# Designing an antibody against a phage minor head protein

The target is a phage minor head protein from Lysinibacillus, possibly just one domain of it.

Target sequence: MTFDRQQVAKEKLEKAQKANSEGVLMSFSVNTMLDERVRPECAKFEGSKASVEDAIIGVNHPPFYKDCRCFATYSIEGIQKK

The binder is an antibody Fv, made of heavy and light variable domains.

Starting design: VH: QVQLVQSGAEVKKPGSSVKVSCKASGGTLSNSAISWVRQAPGQGLEWMGWINAILDTANYAQKFQGRVIITADESSNTAYMELNSLKSEDTAVYYCAKIGARPDSSDGRRPTPVIDIWGQGTMVTVSS VL: DIVLTQTPLSLPVSLGDQASISCRSSQSLLYSNGNNRLHWYLQKPGQSPKLLIYKASNRASGVPDRFSGSGSGTDFTLKISRVEAEDLGVYFCSQLSEEYGATFGAGTKLELK

Computed backbone of the complex, before any changes:
Amino acid sequence: MTFDRQQVAKEKLEKAQKANSEGVLMSFSVNTMLDERVRPECAKFEGSKASVEDAIIGVNHPPFYKDCRCFATYSIEGIQKK
Amino acid sequence: QVQLVQSGAEVKKPGSSVKVSCKASGGTLSNSAISWVRQAPGQGLEWMGWINAILDTANYAQKFQGRVIITADESSNTAYMELNSLKSEDTAVYYCAKIGARPDSSDGRRPTPVIDIWGQGTMVTVSS
Amino acid sequence: DIVLTQTPLSLPVSLGDQASISCRSSQSLLYSNGNNRLHWYLQKPGQSPKLLIYKASNRASGVPDRFSGSGSGTDFTLKISRVEAEDLGVYFCSQLSEEYGATFGAGTKLELK
Repeated sequence: MTFDRQQVAKEKLEKAQKANSEGVLMSFSVNTMLDERVRPECAKFEGSKASVEDAIIGVNHPPFYKDCRCFATYSIEGIQKK
Repeated sequence: QVQLVQSGAEVKKPGSSVKVSCKASGGTLSNSAISWVRQAPGQGLEWMGWINAILDTANYAQKFQGRVIITADESSNTAYMELNSLKSEDTAVYYCAKIGARPDSSDGRRPTPVIDIWGQGTMVTVSS
Repeated sequence: DIVLTQTPLSLPVSLGDQASISCRSSQSLLYSNGNNRLHWYLQKPGQSPKLLIYKASNRASGVPDRFSGSGSGTDFTLKISRVEAEDLGVYFCSQLSEEYGATFGAGTKLELK
């Protein structure tokens, strides 16, 4: 069975962005595998945190390259009334 | 330091096509997206579209939808923009520009996408 | 769609003058994380644009501190405290988002009186 890491990341991000647009303010944090195989493209983002409104896969949100093992985790930052 | 080097100037006839290349050196396209922007003589900057190299997906400005094809080849570290059905009003300098992440100056941990590196530009002249 | 309106379109100055350029956005560029996604570029004659200010107020590497950006939401300003000859050229404000792509203002030409 083959699945696409890029497609999985895209779907997760889209869910978080949808929640954000509905007033559940969401951020993402980048997590690397913390081993010797982590490339500089991922390592420089370890522990970075940004709004899902800022997310662009490949730029500041994993995956950063083909076969990237880094992943994002999502957090609720607050609830926006209205 | 990443640099973007574009292919040379071109003179084209109306109705033909042009394909401009944009090669990254001193780094990789893997953590970036490539935008294409043109500038007619004496005019401002006009966004044409962009490609996300990781997702291999392109988005185009509505004005260019159907006439422009933006692609990337990760193995050659090169992006391409092809504009079809050229008209005289397509005479312009065509830039590729890299979208990278910038840290917030206050904390350095909130990298925000911004166009930060531009190619040298490629003059495309369309005349009969 | 986002429209960026710059004023003035032409700004004649003498060297040493203070200069101020305005950019107004048709939609707020203030995101929920407090970031204003408004950027400034300088295009010197015969050159490619170069990033000057990002996120409204952050100077890019190598940009002198005589350049400052300010503003929030829909109204933004770029100021040059003392214009030098190397500051002449066209200034563009810009926004970047996945939803709208990149948008540029029409530009402000800073030129000698």

The site centers on a loop running from Ala55 to Lys66, bordered by a strand (Gly47 to Ser51) and helical residues including Glu41, Phe45, Glu53 and Asp54. Binder residues carry H: or L: for their chain, and target residues have no prefix. Numbering is sequential along each chain, not by an antibody convention.

Every structure and every effect on binding described here comes from computation, not experiment. Each mutant is built on the best design so far and compared with it.

## H:Arg110Ile and H:Thr112Leu

In CDR-H3, H:Arg110 grazes Lys49 and H:Thr112 grazes Asp54. Bearing these substitutions, the binder is predicted to bind with about unchanged strength, and neither is kept. H:Ile110 rests against Ala50, while H:Leu112 stays marginal. Both positions seem peripheral.

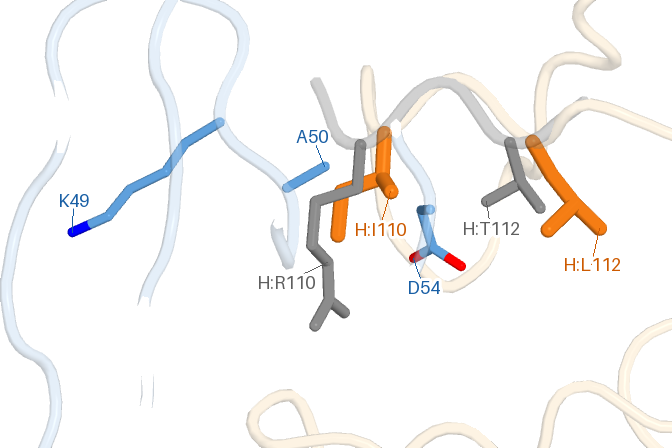
H:Arg110Ile and H:Thr112Leu near Lys49, Ala50 and Asp54, with old side chains gray, new ones orange and target residues blue. Here and below, any dashes link polar atoms that lie close in one sampled model; a bond that most other predictions lack is treated as absent in the text.

## H:Ser30Asp and L:Glu99Lys

H:Ser30 in CDR-H1 lies against Tyr65; L:Glu99 in CDR-L3 has no lasting contact. Introducing the pair increases predicted affinity, and both are carried forward. H:Asp30 sits against Glu41 despite their like charges, and L:Lys99 remains out of contact. Neighboring H:Asn31 gains hydrogen bonds to Lys44 and the Glu41 backbone, but these also appeared in the previous mutant, so the cause is unclear.

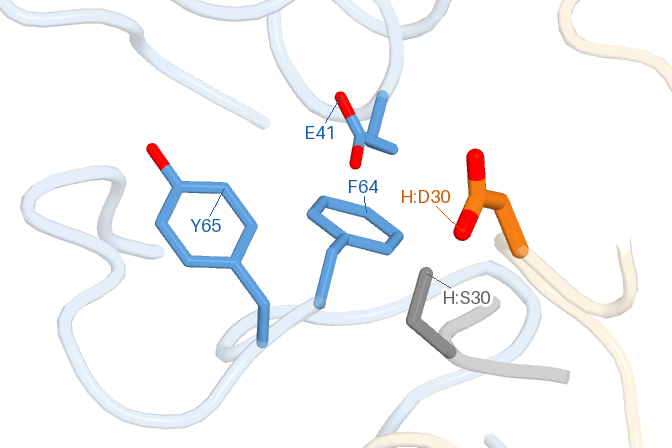
H:Ser30Asp with Glu41, Phe64 and Tyr65.

## H:Asp56Tyr and H:Thr57Ala

In CDR-H2, H:Asp56 brushes Lys66 and H:Thr57 brushes Gln6. The substitutions appear to impair modelled binding severely and are dropped. H:Tyr56 finds no steady partner, and H:Ala57 still only skims Gln6. Such small contact changes hardly explain the loss; the original residues may support the loop's shape.

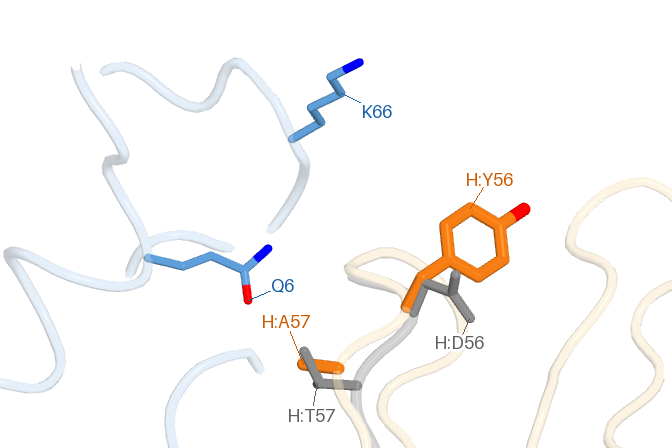
H:Asp56Tyr and H:Thr57Ala with Gln6 and Lys66.

## H:Ala58Thr and L:Tyr31Asn

H:Ala58 in CDR-H2 has no stable contact, while L:Tyr31 in CDR-L1 leans on Asp54 and hydrogen-bonds to it. When both substitutions are introduced, the predicted complex is tighter, and both are kept. L:Asn31 preserves that bond and fits against Ser51 and Glu53, and L:Lys55 gains a salt bridge to Asp54. A compact amide may suit this polar patch, though H:Thr58 could contribute without touching the target.

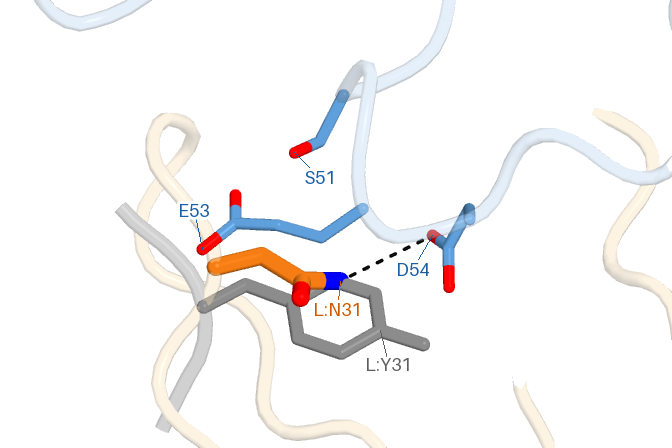
L:Tyr31Asn with Ser51, Glu53 and Asp54.

## H:Gly100Val and L:Glu98Ala

H:Gly100 in CDR-H3 grazes Val59, and L:Glu98 in CDR-L3 hydrogen-bonds to the Ile57 backbone. With these substitutions, the binder is expected to bind less strongly, so they are discarded. H:Val100 adds no real contact, L:Ala98 cannot make the side-chain bond, and CDR-H1 loses contacts with Glu41. Either loss could matter.

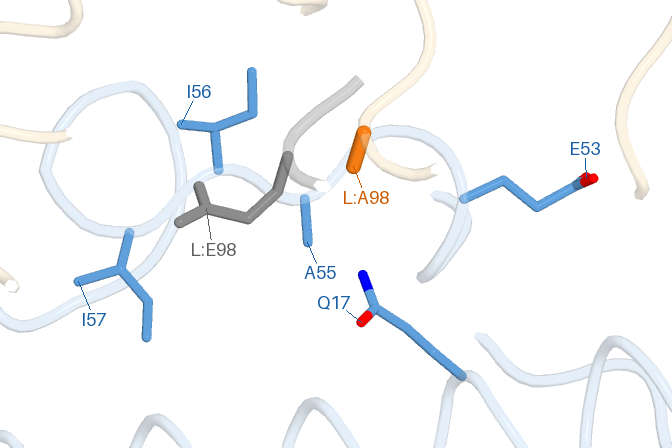
L:Glu98Ala with Gln17, Glu53, Ala55, Ile56 and Ile57.

## H:Asn31Arg and H:Gly100Tyr

H:Asn31 nestles against Glu41, Lys44 and Phe45, hydrogen-bonding to Lys44 and the Glu41 backbone. H:Gly100 lies at the edge of Val59. Introducing these substitutions decreases computed affinity, and neither stays. H:Arg31 forms a salt bridge with Glu41 but gives up asparagine's hydrogen bonds, apparently a poor trade. H:Tyr100 gains nothing for its bulk.

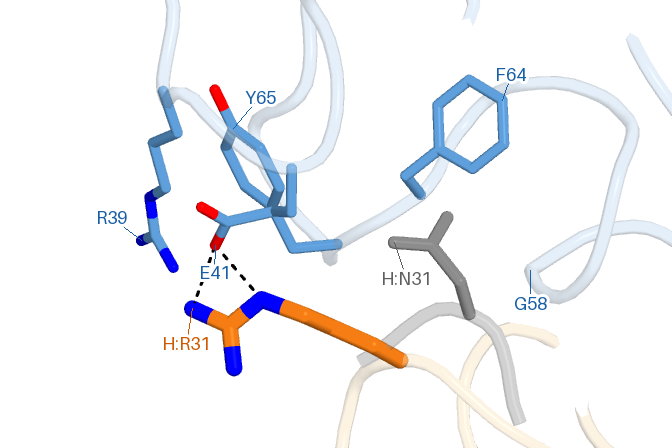
H:Asn31Arg near Arg39, Glu41 and Tyr65, with the old binder superimposed on the new pose.

## H:Asn31Lys and H:Leu55Val

H:Asn31 has the contacts just described, and H:Leu55 in CDR-H2 touches Gln6, Ile57, Pro63 and Tyr65. This pair appears to impair predicted binding and is rejected. H:Lys31 merely brushes Phe64, and the shorter H:Val55 reaches only Ile57. Both lose contacts, so the blame cannot be divided.

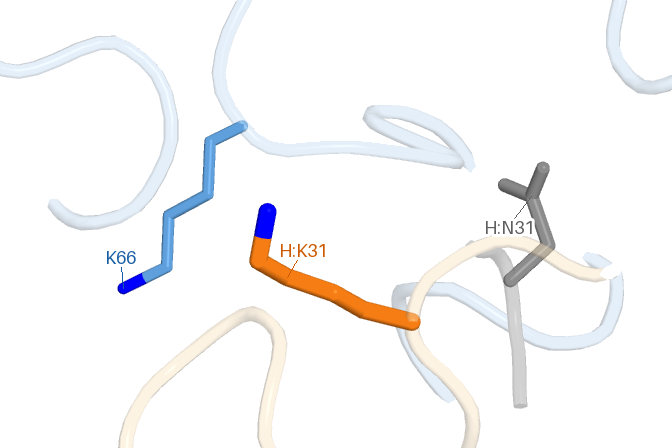
H:Asn31Lys and Lys66, with the old binder superimposed on the new pose.

## H:Gly100Thr and H:Pro111Met

In CDR-H3, H:Gly100 skims Val59, while H:Pro111 rests on Phe45 and Ser48. When these substitutions are introduced, the modelled complex is tighter, and both are retained. H:Met111 still covers Phe45, and its backbone hydrogen-bonds to Asn60 and the Lys49 backbone, with H:Arg109 also pairing with that backbone. Unlike proline, methionine has a backbone NH, which may help the loop pair with the target's strand. H:Thr100 remains marginal, and its share is unknown.

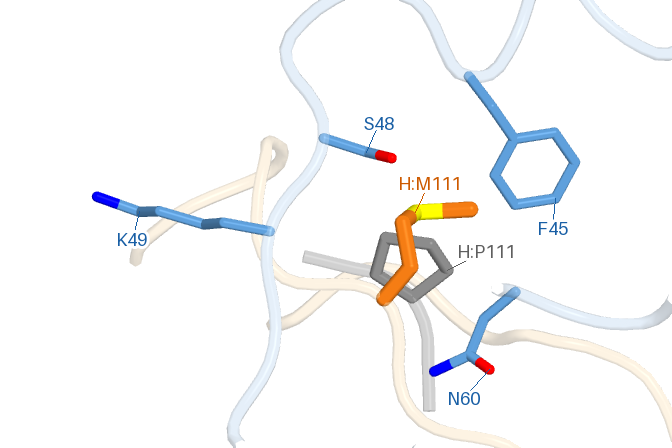
H:Pro111Met with Phe45, Ser48, Lys49 and Asn60.

## H:Ser32Lys and H:Arg109Lys

H:Ser32 in CDR-H1 brushes Gly58 and Val59. H:Arg109 bonds backbone to backbone with Lys49, close to its like charge. Carrying both substitutions, the binder has much the same predicted strength, and they are not adopted. H:Lys109 keeps the bond, as befits a main-chain interaction, and H:Lys32 only grazes Phe64 and Tyr65.

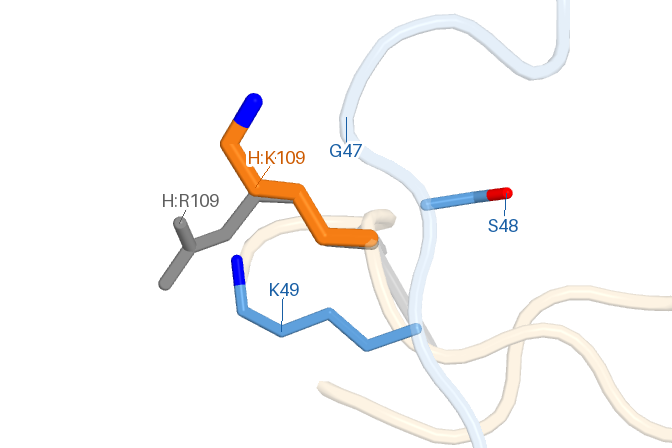
H:Arg109Lys with Gly47, Ser48 and Lys49.

## H:Ile99Ser and L:Arg37Leu

H:Ile99 in CDR-H3 lightly touches Ile56 and Val59; L:Arg37 in CDR-L1 lies against Glu53. Introducing the pair lowers predicted affinity, and it is dropped. H:Ser99 contacts Val59, and L:Leu37 meets Asp54. Removing a positive charge beside two carboxylates is a plausible cost, as is losing isoleucine's hydrophobic bulk.

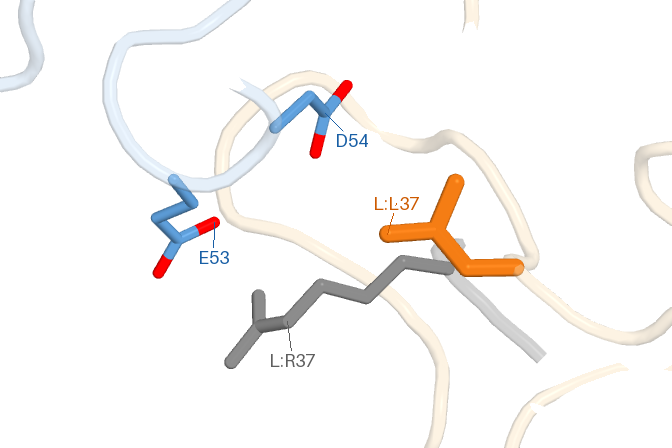
L:Arg37Leu with Glu53 and Asp54.

## H:Pro113His and L:Ser97Arg

H:Pro113 in CDR-H3 sits among Asp54, Ile56, Val59 and Asn60, while L:Ser97 in CDR-L3 grazes Glu53. These substitutions appear to impair computed binding greatly and are discarded. H:His113 hydrogen-bonds to the Asp54 backbone and L:Arg97 forms a salt bridge with Glu53, but position 113 loses Val59 and Asn60, and L:Asn31 loses its bond to Ser51. The larger side chains probably disturb a close fit.

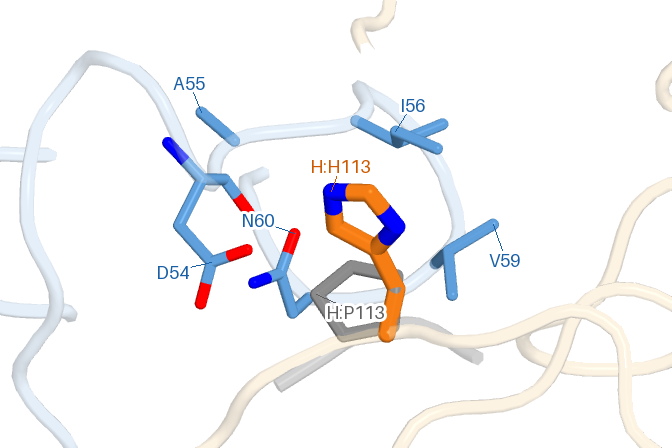
H:Pro113His with Asp54, Ala55, Ile56, Val59 and Asn60.

## L:Asn31Lys and L:Arg37Tyr

L:Asn31 hydrogen-bonds to Ser51 and Asp54, and both it and L:Arg37 touch Glu53. When the two are replaced, the predicted complex is far weaker, so the originals stay. L:Lys31 touches Glu53 without either hydrogen bond, and L:Tyr37 lies on Asp54. Moving the positive charge to position 31 seemingly cannot replace the amide's bonding.

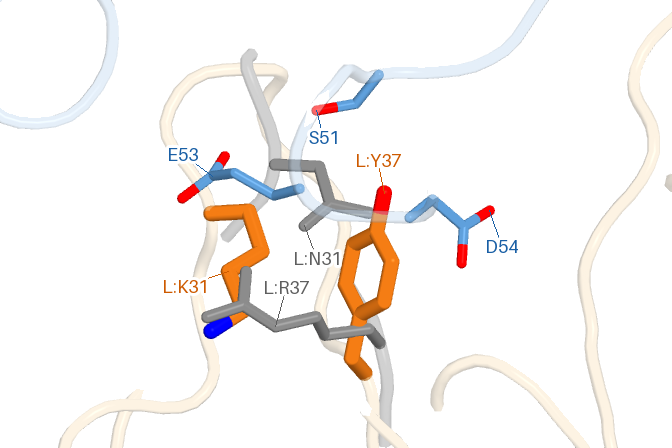
L:Asn31Lys and L:Arg37Tyr with Ser51, Glu53 and Asp54.

## H:Leu55Asp and H:Pro113Tyr

H:Leu55 and H:Pro113 contact neighboring hydrophobic residues, Ile57 and Ile56 respectively, among others. Bearing these substitutions, the binder is predicted to bind far less strongly, and both are rejected. No reliable binding arrangement emerges, so new contacts cannot be described. A charge on a nonpolar surface and a large ring in proline's place are both possible causes.

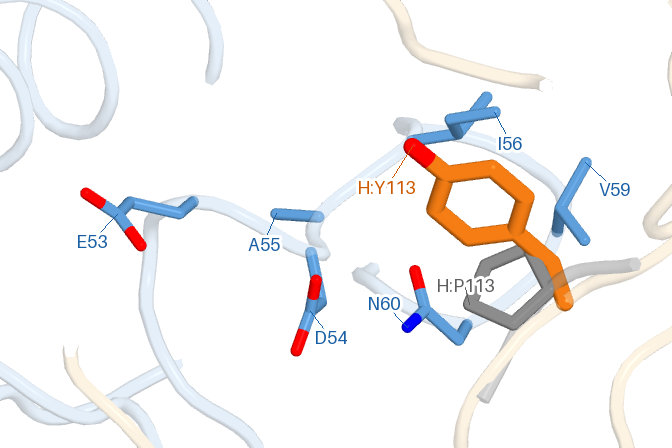
H:Pro113Tyr with Glu53, Asp54, Ile56, Val59 and Asn60.

## H:Ile54Tyr and H:Pro113Val

H:Ile54 in CDR-H2 rests on Tyr65, and H:Pro113 on Asp54, Ile56, Val59 and Asn60. Introducing these substitutions leaves modelled affinity essentially unchanged, and they are not kept. H:Tyr54 adds contact with Glu41 and a backbone bond to Lys66. H:Val113 retains all of proline's partners except Asp54. Valine's similar size may make it tolerable, though opposing effects could be cancelling.

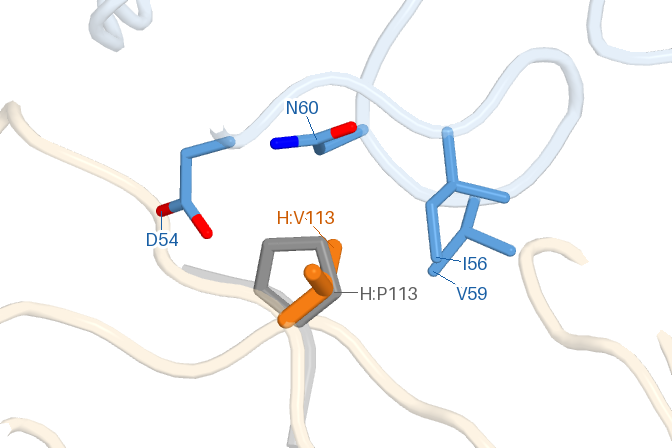
H:Pro113Val with Asp54, Ile56, Val59 and Asn60.

## H:Asp30Glu and H:Pro113Leu

H:Asp30 lies against Glu41, and H:Pro113 occupies the same spot beside Ile56. The pair appears to weaken predicted binding and is dropped. H:Glu30 keeps the like-charge contact. H:Leu113 adds Ala55 to proline's partners, but H:Met111 loses its bond to Asn60 and L:Asn31 its bond to Ser51. Leucine may be large enough to displace its neighbors.

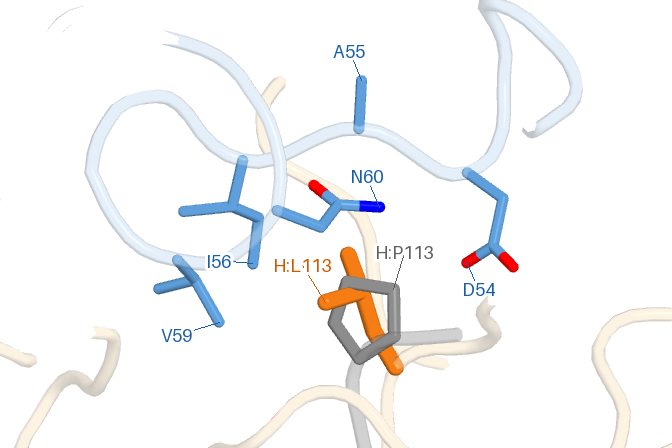
H:Pro113Leu with Asp54, Ala55, Ile56, Val59 and Asn60.

## H:Ala101Met and L:Asn31Trp

H:Ala101 in CDR-H3 touches Phe45, while L:Asn31 bonds to Ser51 and Asp54. When these substitutions are introduced, the computed complex is much weaker, and neither survives. H:Met101 spreads over Phe45, Val59 and Asn60, while H:Met111 loses Phe45 and its bond to Lys49, suggesting competition for space. L:Trp31 lies on Ser27 and Ser51 without asparagine's hydrogen bonds.

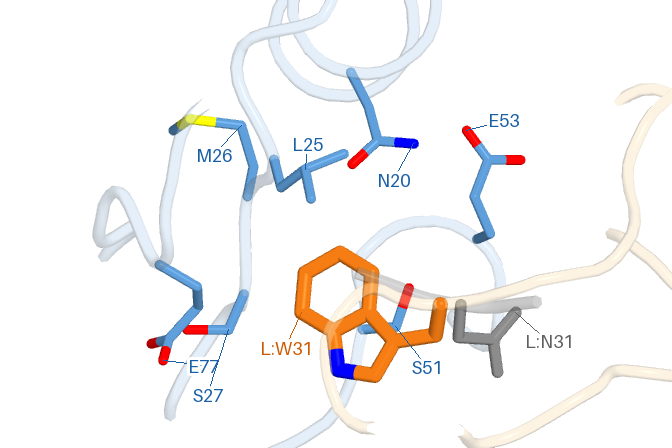
L:Asn31Trp with Leu25, Ser27, Ser51 and Glu53.

## H:Met111Pro and L:Asn31Tyr

These substitutions restore starting residues. H:Met111 touches Phe45 and bonds to Lys49 and Asn60; L:Asn31 bonds to Ser51 and Asp54. With both reverted, the binder is expected to bind much less strongly, so the reversions are discarded. H:Pro111 keeps Phe45 and Asn60 but lacks the Lys49 bond, and L:Tyr31 bonds only to Asp54. At least one of the earlier changes therefore seems to matter, plausibly through those missing bonds.

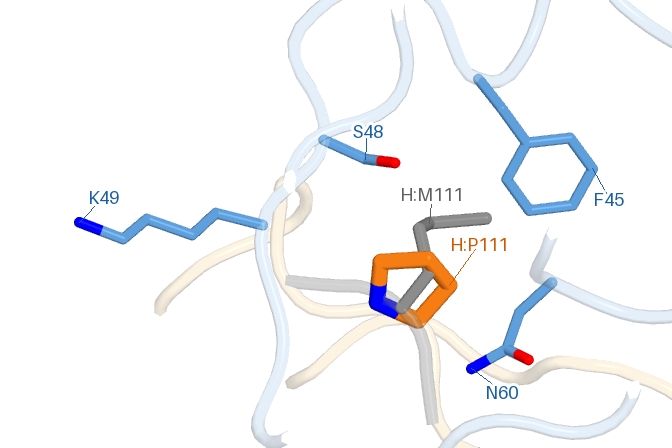
H:Met111Pro with Phe45, Ser48, Lys49 and Asn60.

## L:Ser32Gly and L:Asn35Thr

In CDR-L1, L:Ser32 touches Leu25 and hydrogen-bonds to the Met26 backbone and, through its own backbone, to Glu53. L:Asn35 has no steady contact. Introducing the pair raises predicted affinity, and both are kept. The new residues make only glancing contacts, and some hydrogen bonds disappear, including that from L:Asn31 to Ser51. However, salt bridges form from L:Arg37 to Glu53 and from L:Lys55 to Asp54. Glycine's flexibility may let the light chain settle against these acids.

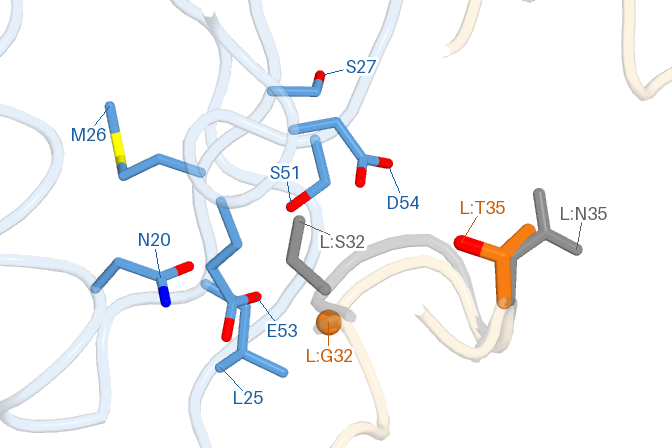
L:Ser32Gly and L:Asn35Thr with Leu25, Met26, Ser51, Glu53 and Asp54.

## The resulting design

The best design overall carries H:Ser30Asp, H:Ala58Thr, H:Gly100Thr, H:Pro111Met, L:Tyr31Asn, L:Ser32Gly, L:Asn35Thr and L:Glu99Lys. It is predicted to bind far better than the start, with a confidently modelled interface.

Final sequence: VH: QVQLVQSGAEVKKPGSSVKVSCKASGGTLDNSAISWVRQAPGQGLEWMGWINAILDTTNYAQKFQGRVIITADESSNTAYMELNSLKSEDTAVYYCAKITARPDSSDGRRMTPVIDIWGQGTMVTVSS VL: DIVLTQTPLSLPVSLGDQASISCRSSQSLLNGNGTNRLHWYLQKPGQSPKLLIYKASNRASGVPDRFSGSGSGTDFTLKISRVEAEDLGVYFCSQLSEKYGATFGAGTKLELK

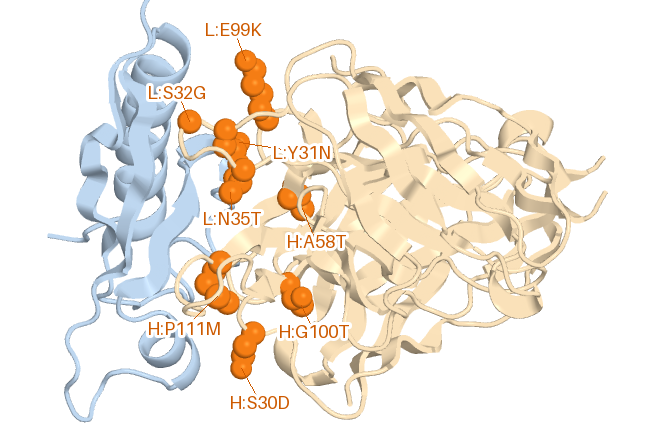
The whole final complex, with the target pale blue, the binder pale orange and side chains that differ from the start as orange spheres.

## What this target wants from a binder

Because substitutions came in pairs, preferences at single positions remain inferences. The predictions favor nonpolar cover for the target's hydrophobic residues: H:Trp50, L:Leu96 and a compact H:Pro113 on Ile56; H:Ile54 and H:Leu55 around Tyr65 and Ile57; and H:Ile99, a small H:Ala101 and H:Met111 across Val59 and Phe45. They also favor backbone pairing with Lys49 at H:109 and H:111.

The polar patches appear to prefer short amides: H:Asn31 beside Glu41 and Lys44, and L:Asn31 beside Ser51 and Asp54. Glu53 and Asp54 are well served by the positive charges of L:Arg37 and L:Lys55, with small residues at L:32 and L:35.

The predictions argue against long or aromatic replacements for either asparagine, residues larger than valine at H:113, bulk at H:101, a shortened or charged H:55, an uncharged L:37, and replacing H:Asp56 and H:Thr57 together. A new salt bridge or extra contact does not seem worth disturbing the close fit and hydrogen bonds around it.